Target, an ABM domain-containing protein from Oscillospiraceae: MLLLSVKYTARPGGGEKFVREITDSGILDAVRAEDGCISYDYYFSAESPDTVLLIEKWASPEQQEAHIQSAHMAELMNIKEKYILNTAVEKVVL

Starting antibody Fv: VH: EVKLEESGGGLVQAGGSMKLSCVASGFEFSKFYMNWVRQSPEKGLEWVAEIKTKHKNYATHYAESVKGRFSISRDDSRSTVYLQMNNLRAEDTGIYYCTRDVPWLYFLIQYWGQGTSVTVSS VL: DIVLTQSPASLAVSPGQRATISCRPSESIKKDEQYLLNWFQQKPGQPPKLLIYAANWLRSGVPARFTGSGSGTDFSLNIHPMEEDDIAMYFCQQTLRRPYTFGGGTKLEIK

Backbone model:
Amino acid sequence: MLLLSVKYTARPGGGEKFVREITDSGILDAVRAEDGCISYDYYFSAESPDTVLLIEKWASPEQQEAHIQSAHMAELMNIKEKYILNTAVEKVVL
Amino acid sequence: EVKLEESGGGLVQAGGSMKLSCVASGFEFSKFYMNWVRQSPEKGLEWVAEIKTKHKNYATHYAESVKGRFSISRDDSRSTVYLQMNNLRAEDTGIYYCTRDVPWLYFLIQYWGQGTSVTVSS
Amino acid sequence: DIVLTQSPASLAVSPGQRATISCRPSESIKKDEQYLLNWFQQKPGQPPKLLIYAANWLRSGVPARFTGSGSGTDFSLNIHPMEEDDIAMYFCQQTLRRPYTFGGGTKLEIK
């Protein structure tokens, strides 16, 4: 099992817009329906909605690698470009 | 299965022209940037050109060594990327690969075709 | 352009031993706490095959005996234990900014 922690720093006022656009476009539902997706959940920092945490759980590294090559992830990266200034990723194998 | 199949290479005289094609399958071609990379014994691996998606207005970028002579294009309906090469020089000799670039969180994951050989004779 | 200096140009390693290949960019290739360096393996008559992206992220299906490490302007690819199947050319590539430049390559052989 693979766990990813993705920390986004958004432009001022962009954190909630980022998550809303991913949700409203149907990308979030598409990701959650992927083979091997155990969970894919967004959280906002208690101190700032412009600090967004994504926690991903994948059944295997192979399925996570297939996920990042999907068309809807290409679309997600286009949305990210609008709102996100910085990204930090940590990977843990469970 | 992702496949990239280059074609159109061969022998060409210096000053001549040649058009390369790369047919893609196994993924949604229109959502990904495509590139050409070439390889020669003398210069090694050398990025040549990029074409972006419709979302980016099909923007193109070129290596300085080919700017003004080469033109990259794509046809999303045919899942094909092209490289028009004009005014060819001996230093353009090499194996030309097309690549699909998958950007993820700034990381670049590349898938490469088998390549097509281009030989420019004087 | 960012120049990548690979060393050594050629390396012979006995089976079961460690092979270490160095890549030194001319400037930092860091973005948001990540190092934007790819490692490729290329066997004769084949295209380059991506082994490692982001300096130390192993691509799925690549054997765990391949590891990437480093920071700043000093990166390495380690192969341990060395196997005959690992005889190939190895290239690094920076992906921070265009043109995405490559190292000159390292030929890895069995000793």

The site spanned a largely helical stretch of the target, from E62 to E81, and strand residues including L4, V6 and L85 to K91. Heavy CDR-H3 reached both parts, CDR-H1 and CDR-H2 met the helical side, and light CDR-L1 and CDR-L2 touched the strands, with CDR-L2 also reaching target E62 and E65. Residues are numbered sequentially along each chain.

All structures here were modeled, so every effect on binding is a prediction rather than a measurement. Each variant was made from, and compared with, the best design so far, called the parent.

## Variant 1

Heavy F32I with light Y53D ranked far lower than the starting design. Heavy F32 had packed against target Q69, while light Y53, in the framework, grazed E65 and I68. The variant could not be placed reliably on the target, leaving the cost of losing each aromatic ring unresolved.

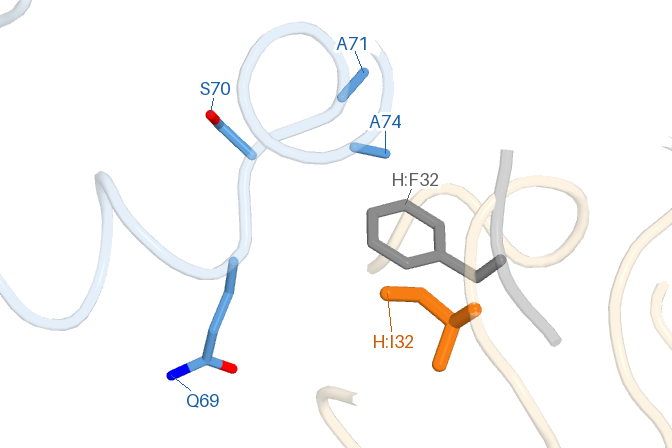
Heavy F32I near target Q69, S70, A71 and A74, with the old side chain gray, the new one orange and target residues blue. Here and below, any dashes link polar atoms that lie close in one sampled model; the discussion ignores those that don't recur across predictions.

## Variant 2

Heavy R100N with light D32A was predicted to impair binding severely. Heavy R100 had hydrogen-bonded to target Q69, and light D32 to the backbone of target T87. Shortening both side chains may have removed polar anchors, but the modeled complex was too uncertain to tell.

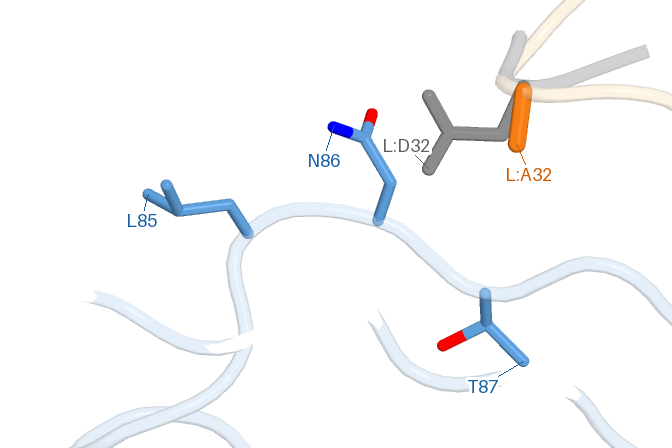
Light D32A beside target L85, N86 and T87.

## Variant 3

Light R98L ranked higher and became the parent. Neither arginine nor leucine at this CDR-L3 position touched the target consistently, so contacts did not explain the gain.

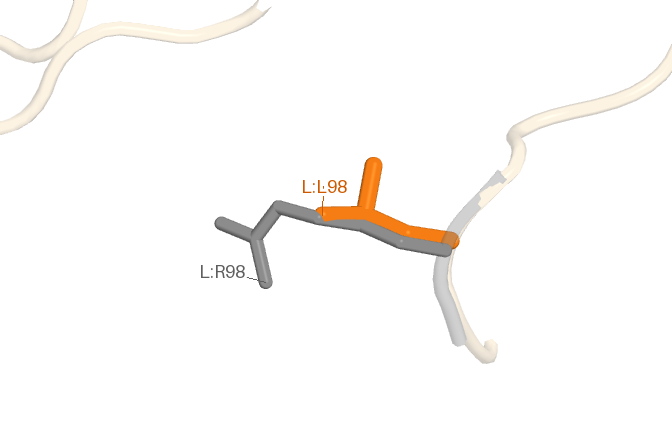
Light R98L, with no target residue close enough to draw.

## Variant 4

Heavy W104N with light W57H was predicted to be strongly deleterious. Heavy W104 had packed on target L4 and I68, whereas asparagine only brushed I68 and M77. Light W57 had covered target L4, V89 and K91, and histidine kept only K91. Heavy L105 also lost target T87 and V89. New contacts elsewhere, including a salt bridge, apparently could not replace this nonpolar packing.

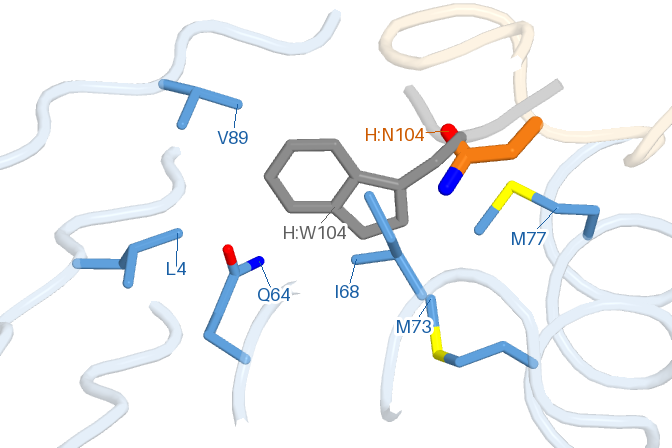
Heavy W104N among target L4, Q64, I68, M73, M77 and V89.

## Variant 5

Heavy V102Y with heavy L105D ranked far worse. Tyrosine extended valine's contact with target Q69, adding packing and backbone hydrogen bonds between I68 and A74. Aspartate, however, gave up leucine's packing on target V6, T87 and V89, and the salt bridge from light R59 to target E65 disappeared. A charge probably suited the hydrophobic patch poorly, although the bulky tyrosine may also have shifted the fit.

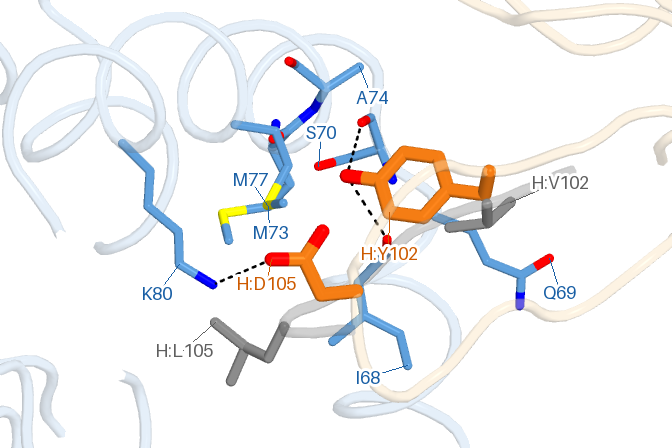
Heavy V102Y and L105D with target I68, Q69, S70, M73, A74, M77 and K80.

## Variant 6

With heavy L105P and light W57F, the antibody was much less likely to bind, by the model. Proline left target V6, T87 and V89 and barely reached K80. Phenylalanine kept target V89 but lost L4 and K91. Both replacements remained nonpolar, suggesting that reach and shape mattered as well.

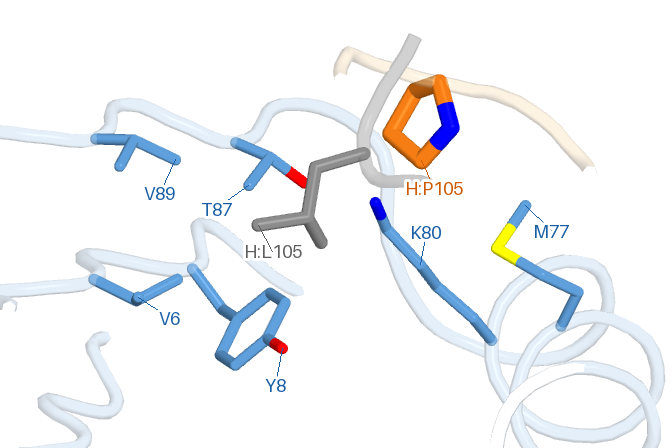
Heavy L105P near target V6, Y8, M77, K80, T87 and V89.

## Variant 7

Heavy F32M ranked lower. In the parent, this CDR-H1 ring lay against target Q69, A71 and A74, while methionine only skimmed Q69 and S70. A flat ring probably covered this surface better than an aliphatic chain, consistent with the earlier isoleucine variant.

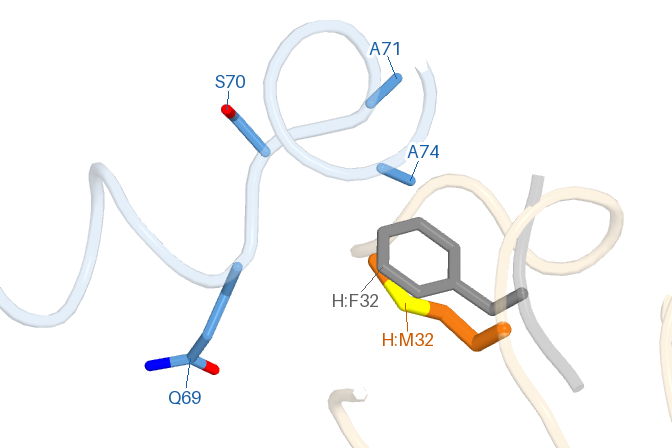
Heavy F32M facing target Q69, S70, A71 and A74.

## Variant 8

Heavy K56H with light L36V was predicted to improve binding, and both mutations were carried forward. In CDR-H2, lysine's salt bridge to target E81 gave way to a hydrogen bond and packing from histidine. Light position 36 had no stable target contact before or after, though light D32 gained a hydrogen bond to target N86. Histidine may have fitted E81 more snugly, but the credit belonged to the pair.

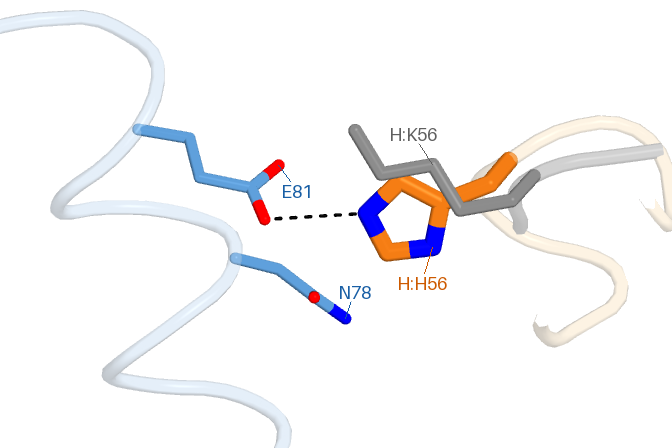
Heavy K56H beside target N78 and E81.

## Variant 9

Heavy V102L with light R59L ranked worse. The heavy-chain leucine added target I68 to the Q69 contact, while the light-chain leucine packed on target E65 without arginine's salt bridge. Heavy F32 also lost target A74. The missing charge pair may have outweighed the added packing.

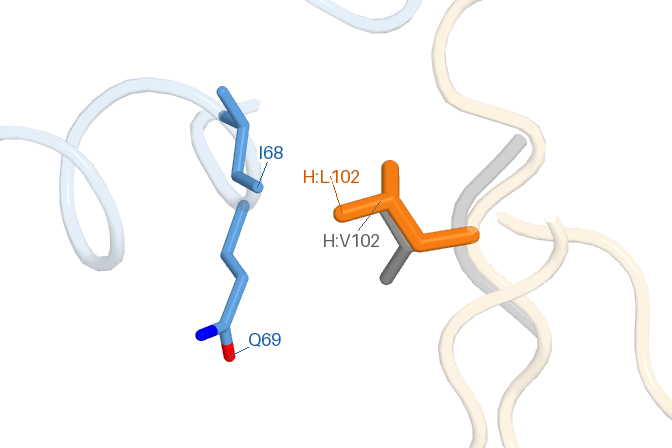
Heavy V102L next to target I68 and Q69.

## Variant 10

Heavy H56K with heavy L105P was predicted to be deleterious. Lysine restored the salt bridge to target E81, but proline reduced leucine's packing on target V6, M77, T87 and V89 to glancing contacts at most. Neighboring heavy Y106 lost its hold on target T87, suggesting that proline disturbed the loop beyond its own position.

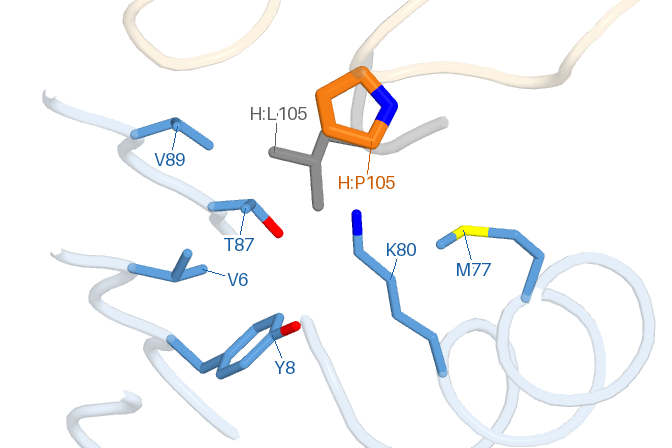
Heavy L105P with target V6, Y8, M77, K80, T87 and V89.

## Variant 11

Heavy H56N with light Q34M ranked far lower. Asparagine lost histidine's contact with target E81, and methionine barely met the strand where glutamine had packed on target A88 and V89. Heavy F32, W104 and L105 also shed contacts, so the interface seemed to loosen broadly.

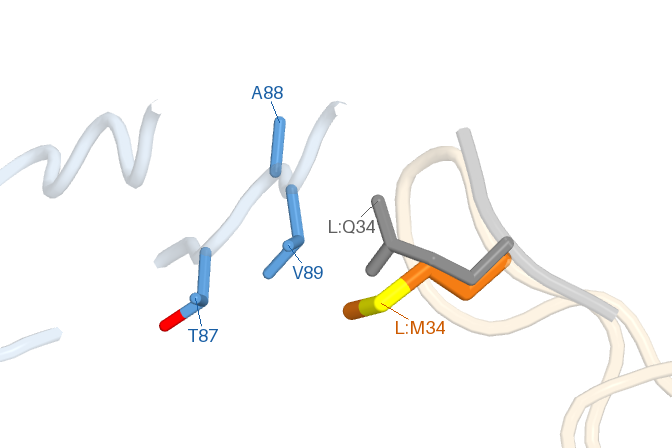
Light Q34M alongside target T87, A88 and V89.

## Variant 12

Heavy V102I with heavy W104R was predicted to impair binding greatly. Isoleucine packed on target Q69 as valine had. Arginine abandoned tryptophan's place on target L4 and I68 for a salt bridge with E81, and heavy L105 lost target T87 and V89. The new charge pair was probably a poor exchange for that hydrophobic contact.

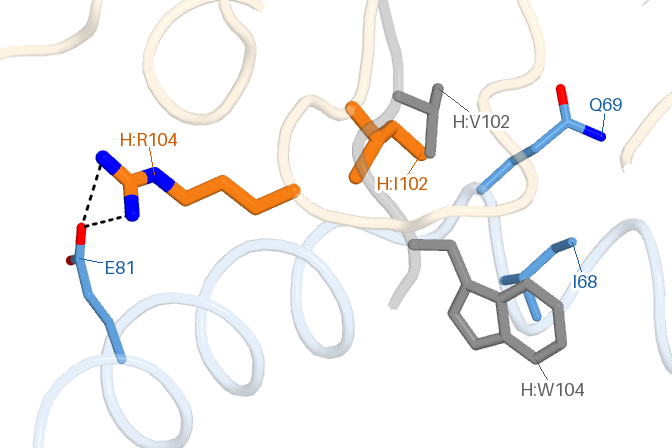
Heavy W104R and V102I with target I68, Q69 and E81, with the old binder laid onto the new pose.

## Variant 13

Heavy P103K with light N56D ranked better and became the parent. Heavy position 103 only grazed target M77 with either residue, and light position 56 made no lasting target contact. Nearby, heavy W104 gained target M77, heavy L105 gained K80, and light Q34 hydrogen-bonded to the V89 backbone, although light S60 lost a hydrogen bond to E65. The benefit was probably indirect, perhaps through loop positioning, and neither mutation was tested alone.

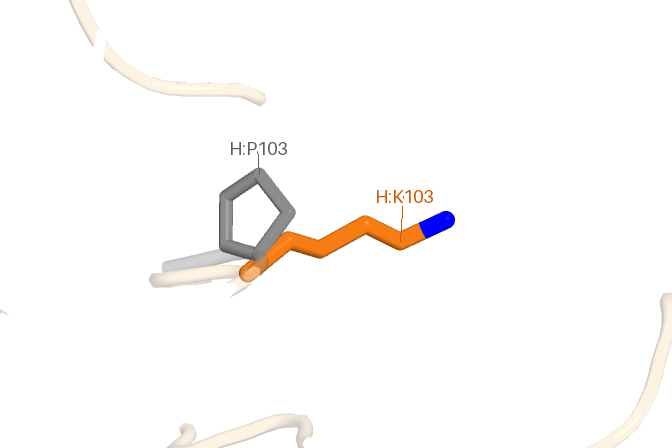
Heavy P103K, with no target residue near enough to show.

## Variant 14

Light D32S was predicted to be neutral, and the parent kept aspartate. Serine preserved the hydrogen bond to the target T87 backbone and formed one with N86, where aspartate had packed. This CDR-L1 position appeared to tolerate losing its charge when hydrogen bonding remained.

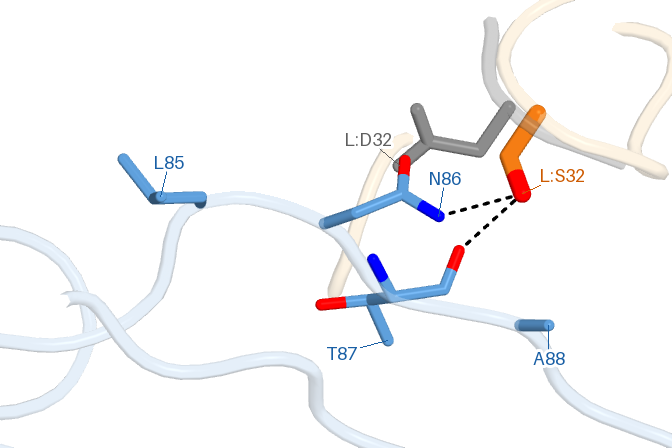
Light D32S along target L85, N86, T87 and A88.

## Variant 15

Heavy W104F with heavy L105P made binding less likely, by the model. Phenylalanine retained target I68 and M77 but missed L4. Proline lost leucine's packing on target Y8, T87 and V89, and only brushed M77 and K80. The smaller pair presumably covered too little of the strands.

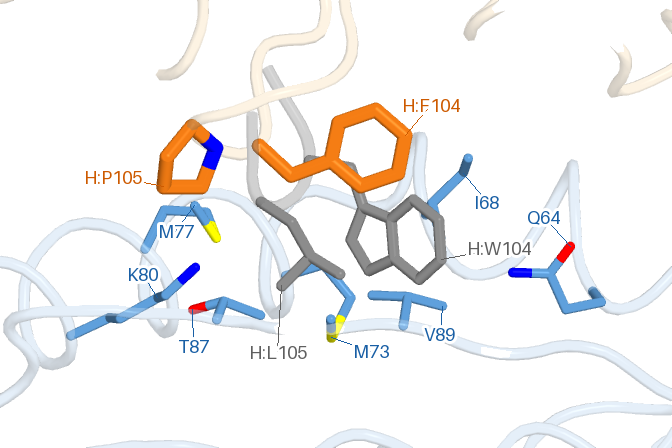
Heavy L105P and W104F among target Q64, I68, M73, M77, K80, T87 and V89.

## Variant 16

Light D32L with light Y53V ranked lower. Leucine packed on target N86 but lost the hydrogen bond to the T87 backbone, and valine lost tyrosine's faint contact with target E65 and I68. Together with the serine and alanine variants, this suggested a preference for a polar residue at light 32, though the framework mutation could have contributed.

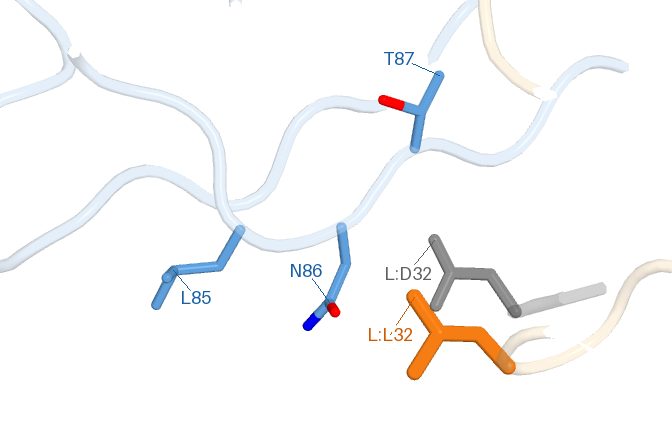
Light D32L against target L85, N86 and T87.

## The final design

Variant 13 was the best overall, ranking far higher than the start with a confidently predicted interface. It carried heavy K56H and P103K, and light L36V, N56D and R98L.

Final sequence: VH: EVKLEESGGGLVQAGGSMKLSCVASGFEFSKFYMNWVRQSPEKGLEWVAEIKTKHHNYATHYAESVKGRFSISRDDSRSTVYLQMNNLRAEDTGIYYCTRDVKWLYFLIQYWGQGTSVTVSS VL: DIVLTQSPASLAVSPGQRATISCRPSESIKKDEQYVLNWFQQKPGQPPKLLIYAADWLRSGVPARFTGSGSGTDFSLNIHPMEEDDIAMYFCQQTLRLPYTFGGGTKLEIK

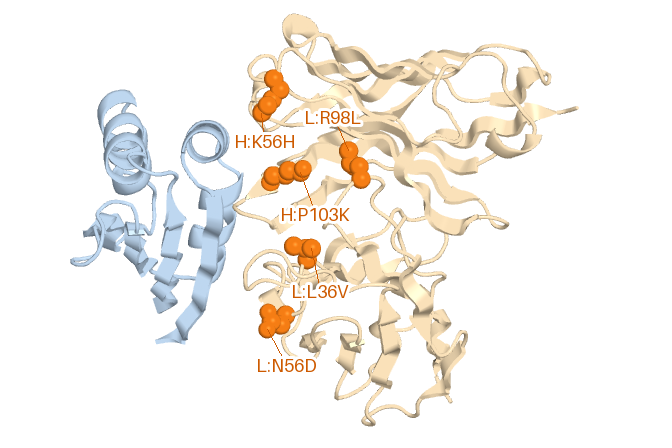
The final complex, with the target pale blue, the binder pale orange and side chains that differ from the start as orange spheres.

## What the target wants

The predictions favored large hydrophobic side chains between the target's helical and strand surfaces: heavy W104 on L4, I68 and M77, heavy L105 on Y8, M77, K80, T87 and V89, and light W57 on L4, V89 and K91. These were changed only in paired mutations, but every such variant ranked lower. Heavy F32, tested alone, was preferred to methionine over target Q69, A71 and A74.

Around this core, the favored designs kept polar partners: heavy R100 for target Q69, heavy H56 for E81, light R59 for E65, light Q34 for the V89 backbone, and aspartate or serine at light 32 for the T87 backbone. Gains came with the core residues intact, mostly through mutations with little direct target contact.

The predictions argued against shrinking or charging the hydrophobic core, placing proline at heavy 105, or trading polar anchors for nonpolar packing. Variants with residues larger than valine at heavy 102 also ranked lower, though each carried a second mutation.